Student: The target is Hpt from Saccharophagus degradans.

Target sequence: MSENQLDPEMIVSLKDILGDNFNSLIGQFEEDGQRRVDALGPAVRERDYDTINKQAHGLKGSARNLGANLLAEHCDVLEVAGKAQQDANLEQTLAAIQQAFAAAVAELESHRT

Starting minibinder: MSESKEFIEAMKELRKALLEAAKKGEITEEEVRKISDALIEAGKDNVVTRTVVERIKSLAIEELRQ

Structure prediction before any mutation:
């Protein structure tokens, strides 16, 4: 498998199911994901573990169903840290989420029809 | 089968079942909406699930209205 941010088999399948609505999925994922990333910034800074857990969990789920597996892996790390209230590497993990999210969105945009 | 693959297969099965039932007149628009609403609520924070289920609902309702 190449270093694609998205599982290509998942993208083919989503295009098949969604047809013309695939472009709408791109927009909705970007908006929802950006909202969650924006919420995670203050939550990490304030060590608001409940918000960290919930926002990371939500982004992980959407990322998995899109085939954005690297993004999902980083979200899982932050989700677990939030659930366990562990003050370890939170800023580093959030930065990894931000980078993987931006890369996933960019790759999704290349699939726009 | 990964979680991603299970999701896709479940959605393809849902699409097939709803469209077949719609073509045969074996389901109503109200039932399609109730099934769709339940699935969206079950996946409530998952925007991909919501988008996919809404599309399948739309296709089934379109089929019923032919």
């Amino acid at each position: 498998m190449s270093e694609n941010q998205l599982d290509p088999e998942m993208i083919v399948s989503l295009k098949d199911i969604l047809g013309d609505n695939f472009n709408s999925l791109i927009g909705q994922f970007e908006e929802d994901g950006q909202r969650r990333v924006d919420a995670l910034g203050p939550a990490v800074r304030e060590r608001d573990y409940d918000t960290i857990n919930k926002q990371a969990h939500g982004l992980k789920g959407s990322a998995r169903n899109l085939g954005a597996n690297l993004l999902a892996e980083h979200c899982d790390v932050l989700e677990v840290a939030g659930k366990a209230q562990q003050d370890a590497n939170l800023e580093q993990t959030l930065a990894a989420i931000q980078q993987a999210f931006a890369a996933a969105v960019a790759e999704l945009e290349s699939h726009r029809t | 089968m990964s979680e991603s693959k299970e999701f896709i297969e479940a959605m393809k099965e849902l699409r097939k079942a709803l469209l077949e039932a719609a073509k045969k007149g074996e389901i109503t628009e109200e039932e399609v909406r109730k099934i769709s609403d339940a699935l969206i609520e079950a996946g409530k924070d998952n925007v991909v699930t919501r988008t996919v289920v809404e599309r399948i609902k739309s296709l089934a309702i379109e089929e019923l209205r032919q």

Nothing here is measured; structures and effects on binding alike are computed predictions.

What is the impact of I8R on binding strength?

Tutor: Predicted binding decreases. In the binder's first helix, Ile8 rests against target Met10, Ser13 and Leu14. Arginine gains a salt bridge to target Glu9 but gives up Leu14, suggesting that nonpolar packing matters more here. The starting design stays the parent.

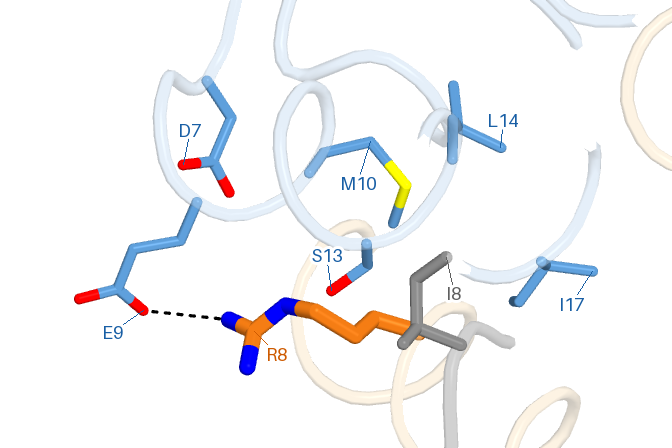
I8R beside target Glu9, Met10 and Leu14, with the old side chain gray, the new one orange and target residues blue. Only one of the repeated predictions is pictured each time, with dashes for its possible hydrogen bonds; the text counts only contacts that most of the models share.

Student: Gain, loss or no change from R55F?

Tutor: A predicted gain, making this the parent. Arg55, in the binder's third helix, hydrogen-bonds to the backbone of target Leu18. Phenylalanine loses that bond but still lies against Leu18 and Asn21, where a nonpolar ring may suit the leucine better.

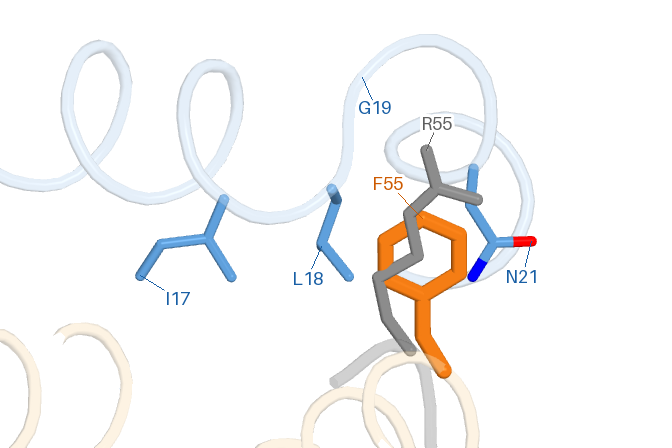
R55F with target Leu18 and Asn21.

Student: Does the N46Q variant hold on as well as its parent?

Tutor: No, it is predicted to hold far less well. The binder's loop residue Asn46 hydrogen-bonds to the backbone of target Gly61. Glutamine, one carbon longer, bonds to the Ser62 backbone instead, so the amide's reach probably matters.

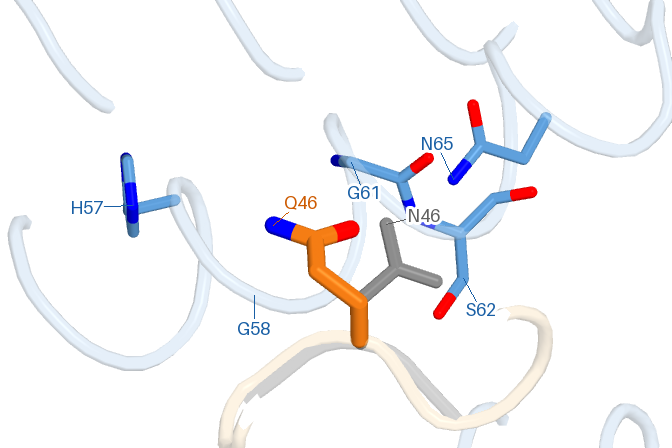
N46Q with target Gly61 and Ser62.

Student: How does N46R affect binding?

Tutor: Predicted binding falls sharply. Arginine touches target Gly61 but loses the backbone hydrogen bond. A long side chain seems poorly suited so close to the target's helix.

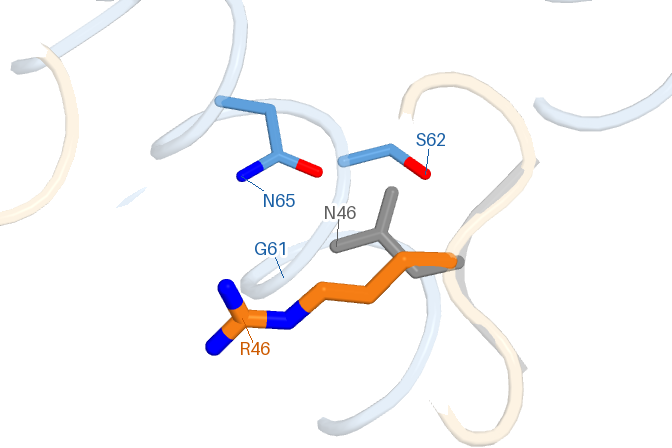
N46R with target Gly61, Ser62 and Asn65.

Student: Gain, loss or no change from S4Y, D45H and V48M together?

Tutor: A large predicted loss, with no reliable bound arrangement. In the parent, Ser4 meets target Met10 and Arg64, Asp45's backbone bonds to target Arg36, and Val48 nestles among target Leu25, Ser62, Asn65 and Leu66. Larger residues may crowd these sites, but no single replacement can be blamed.

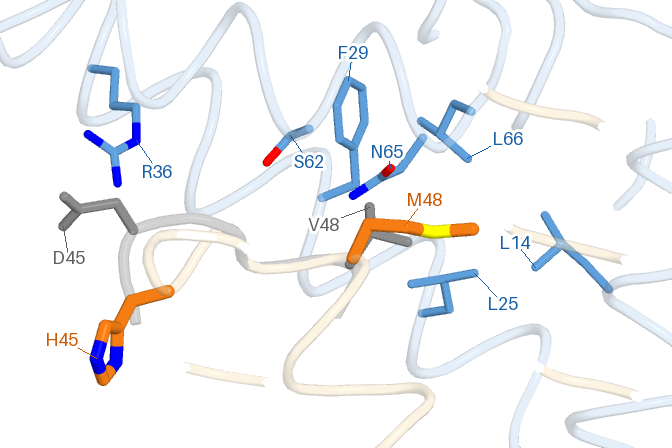
V48M and D45H with target Leu25, Arg36 and Leu66.

Student: With E3Y, M11Q and I56M, does the binder hold on as well?

Tutor: No, the modelled hold is much weaker. Tyr3 leans on target Arg64 but cannot make Glu3's salt bridge. Binder positions 11 and 56 only graze target Ile17, before and after. The lost charge pair is a plausible cause, though not isolated.

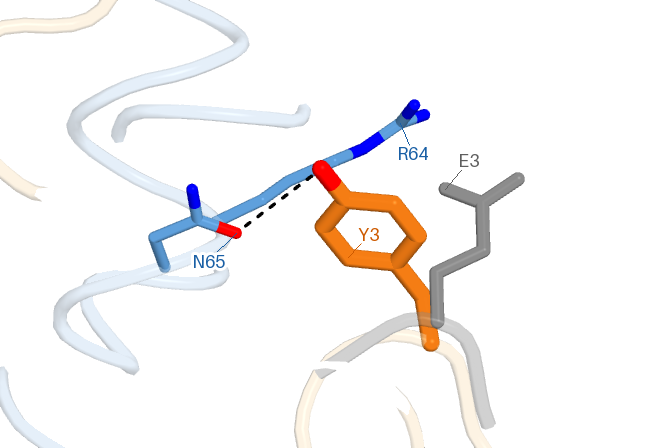
E3Y with target Arg64 and Asn65.

Student: What do S4G and L59M do to binding?

Tutor: Predicted binding increases, and both carry forward. Glycine gives up Ser4's hydrogen bond to the backbone of target Arg64, while Met59 reaches target Leu18, where Leu59 had no lasting contact. Binder Lys5 also gains a salt bridge to target Asp7, and binder Arg15 bonds to target Ile17's backbone. Either replacement could be responsible.

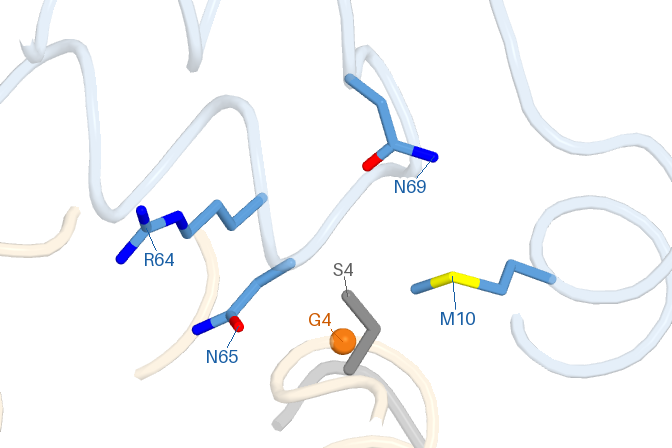
S4G with target Met10, Arg64 and Asn65.

Student: Gain, loss or no change from E9V, V52T and F55L?

Tutor: A computed gain, so all three enter the parent. Binder position 9 stays off the interface. Thr52 keeps target Leu18 but loses Leu25, and Leu55 covers target Leu18, Asn21 and Ser24 as phenylalanine did. The contacts don't explain the improvement.

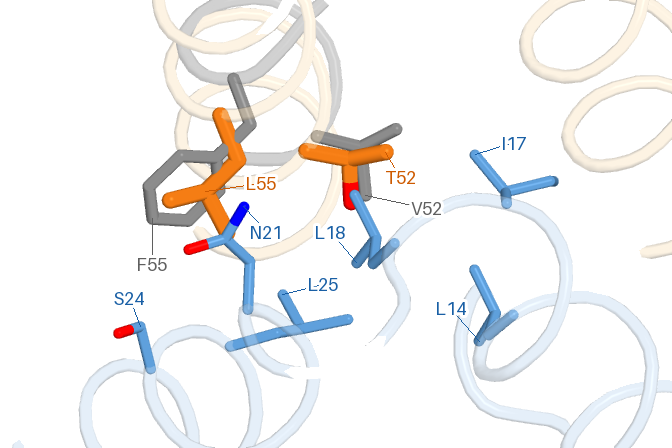
F55L and V52T with target Leu18, Asn21, Ser24 and Leu25.

Student: Does the N46A variant hold on as well?

Tutor: No, it is expected to hold less well. Alanine still touches target Gly61 but lacks the amide that bonded to Gly61 and Ser62. With shorter and longer residues both faring worse, asparagine's particular geometry appears to count.

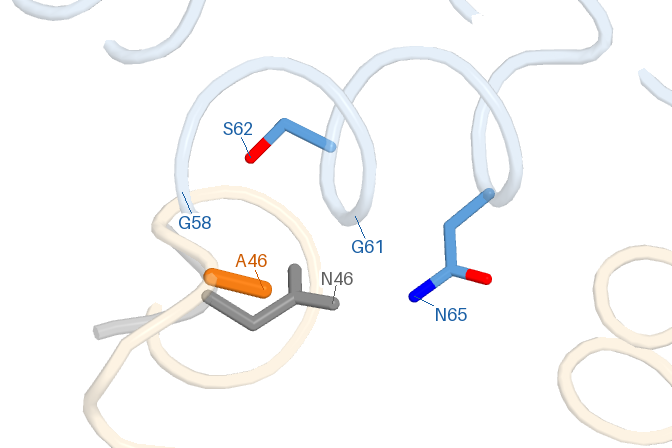
N46A with target Gly61 and Ser62.

Student: What is the impact of E3G with F7R?

Tutor: Predicted binding drops steeply. Glycine removes the salt bridge to target Arg64, and Arg7 replaces an aromatic ring against target Asn65. Removing a negative charge and adding a positive one near Arg64 could both hurt; this round cannot separate them.

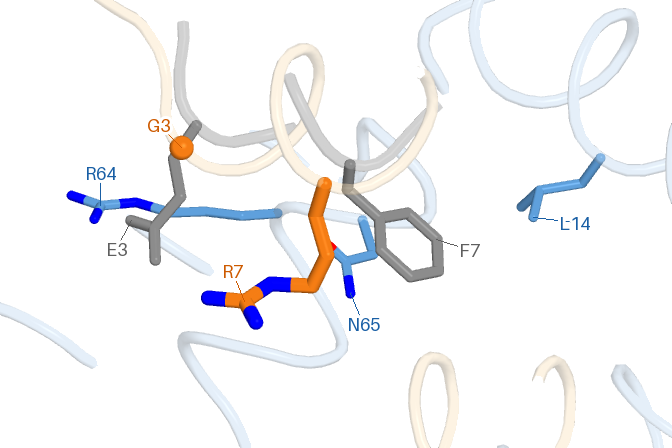
F7R and E3G with target Arg64 and Asn65.

Student: Gain, loss or no change from R15A, V47T and V48N?

Tutor: A large predicted loss, and the binder cannot be placed with confidence. In the parent, Arg15 contacts target Ile17, Val47 lies against target Gln28 and Asp32, and Val48 meets target Leu25, Phe29 and Leu66. A polar asparagine in that greasy patch is probably costly, though the other replacements may contribute.

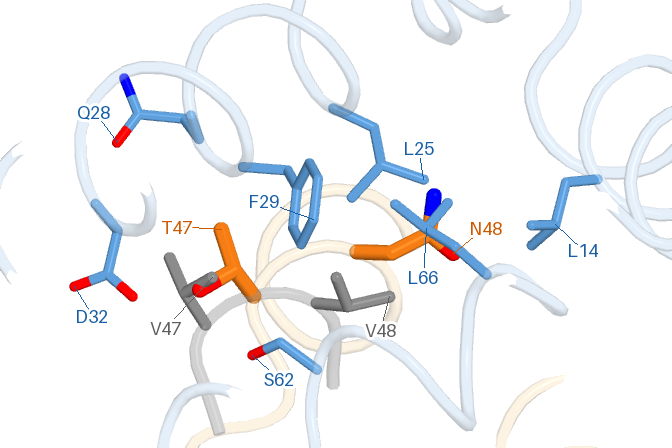
V48N and V47T, laid onto the parent's pose, with target Leu25, Gln28, Phe29 and Leu66.

Student: With I8T and L55Y, does it hold on as well?

Tutor: No, the predicted hold is far weaker. Thr8 retains target Met10, Ser13 and Leu14, and Tyr55 retains target Leu18, Asn21 and Ser24. Unchanged partners explain little, although each replacement brings a hydroxyl near nonpolar surface.

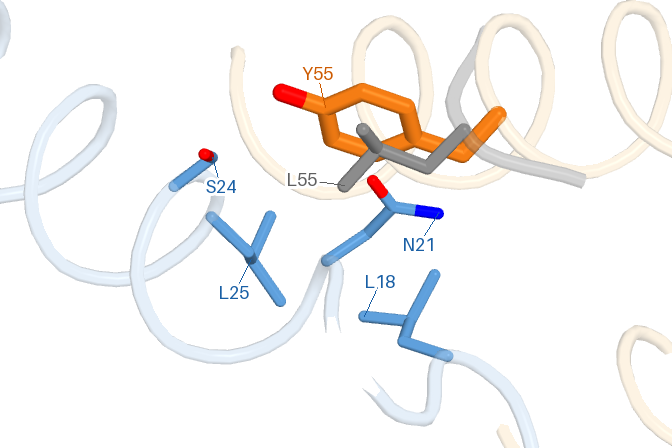
L55Y with target Leu18, Asn21 and Ser24.

Student: What does L55Y alone do?

Tutor: Predicted binding decreases, less severely. Tyrosine keeps target Leu18 and Asn21 but loses Ser24, and binder Thr51 loses target Gln28, perhaps because the bulkier residue fits less neatly. The comparison suggests I8T adds to the previous round's loss.

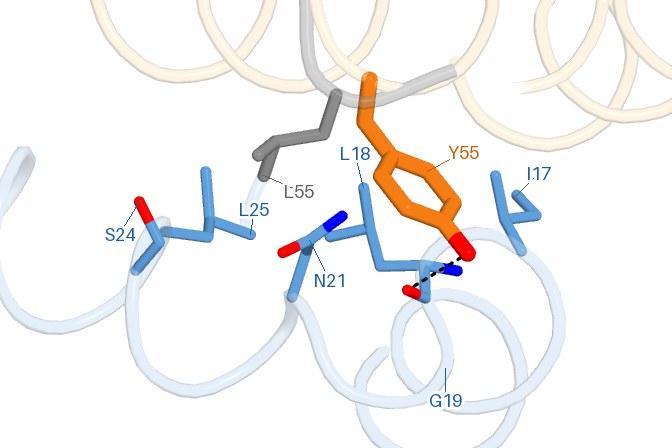
L55Y with target Ile17, Leu18, Asn21 and Ser24.

Student: Gain, loss or no change from K12Q, V47Q and L55M?

Tutor: A modelled loss. All three keep their partners, including target Ile17 for Gln12, and Gln47 adds target Phe29. However, binder Val48 loses Phe29 and binder Thr52 loses target Leu18. Disturbed packing nearby may be the cost, with no one replacement singled out.

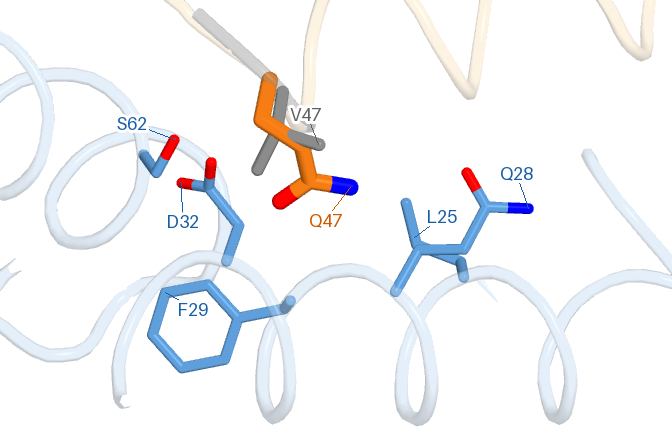
V47Q with target Gln28, Phe29 and Asp32.

Student: Does the R15K variant hold on as well?

Tutor: Yes, about as well in the prediction. Lysine preserves arginine's packing and backbone hydrogen bond with target Ile17 and adds a bond to the Asp16 backbone. Either long, positive side chain seems to serve, and the parent keeps arginine.

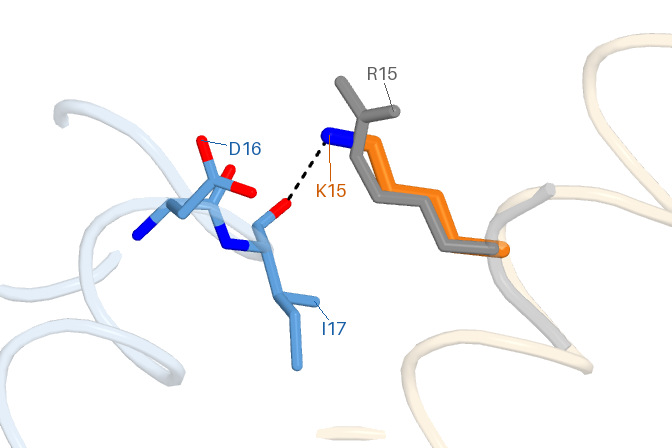
R15K with target Asp16 and Ile17.

Student: How does V47I affect binding?

Tutor: Predicted binding is essentially unaffected, so valine stays. Isoleucine likewise sits against target Gln28 and Asp32 and bonds through its backbone to target Ser62. Binder Asn46 loses its own bond to Ser62, with no evident net cost.

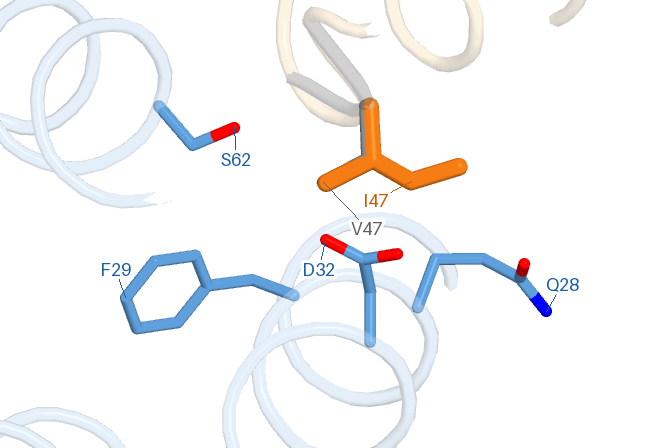
V47I with target Gln28, Asp32 and Ser62.

Student: Gain, loss or no change from G4F, T49Q and T52L?

Tutor: A large predicted loss, leaving no trustworthy complex. In the parent, Gly4 skims target Met10, Arg64 and Asn65, Thr49 hydrogen-bonds to target Asn65, and Thr52 touches target Leu18. All three grow, so crowding is plausible, but its source is unresolved.

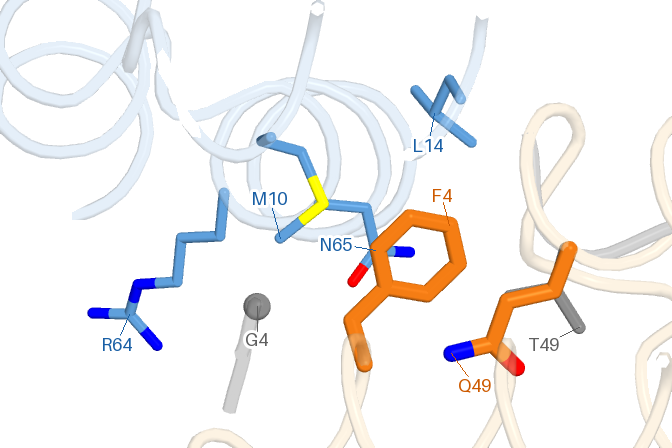
G4F and T49Q with target Met10, Arg64 and Asn65.

Student: Which design comes out best overall?

Tutor: The one from the eighth round, carrying S4G, E9V, V52T, R55L and L59M relative to the start. It is predicted to bind far better than the starting design, with a confidently modelled interface.

Final sequence: MSEGKEFIVAMKELRKALLEAAKKGEITEEEVRKISDALIEAGKDNVVTRTTVELIKSMAIEELRQ

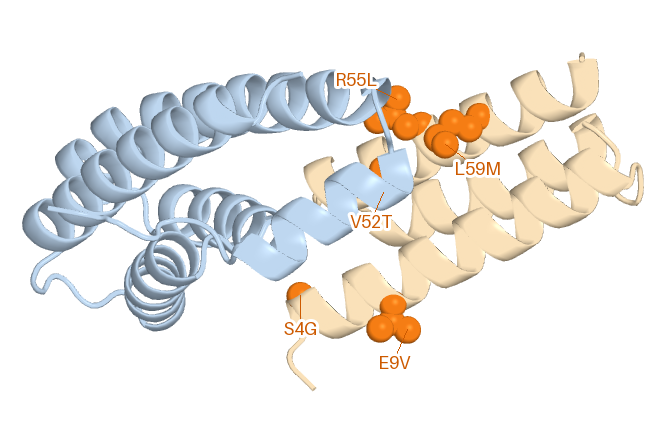
The final complex, with the target pale blue, the binder pale orange and side chains that differ from the start as orange spheres.

Student: What does this target want from a binder?

Tutor: The predictions favor a close fit where the binder's loop enters its third helix: Asn46 bonding to target Gly61, valine or isoleucine at 47 against target Gln28 and Asp32, and compact, nonpolar Val48 among target Leu25, Phe29 and Leu66. Binder Thr49 supplies a hydrogen bond to target Asn65. At binder position 55, beside target Leu18, they favor a nonpolar residue: phenylalanine beats arginine, and leucine beats tyrosine.

On the first helix, they favor hydrophobic Ile8 against target Met10 and Leu14, acidic Glu3 opposite target Arg64, Phe7 over target Asn65, and arginine or lysine at 15 by target Ile17.

They argue against replacing binder Asn46, making position 8 polar, removing the charge at 3, or adding bulk at 4, 48 and 49. The advice for 3, 4, 7, 48 and 49 is less certain, because those positions change only alongside others.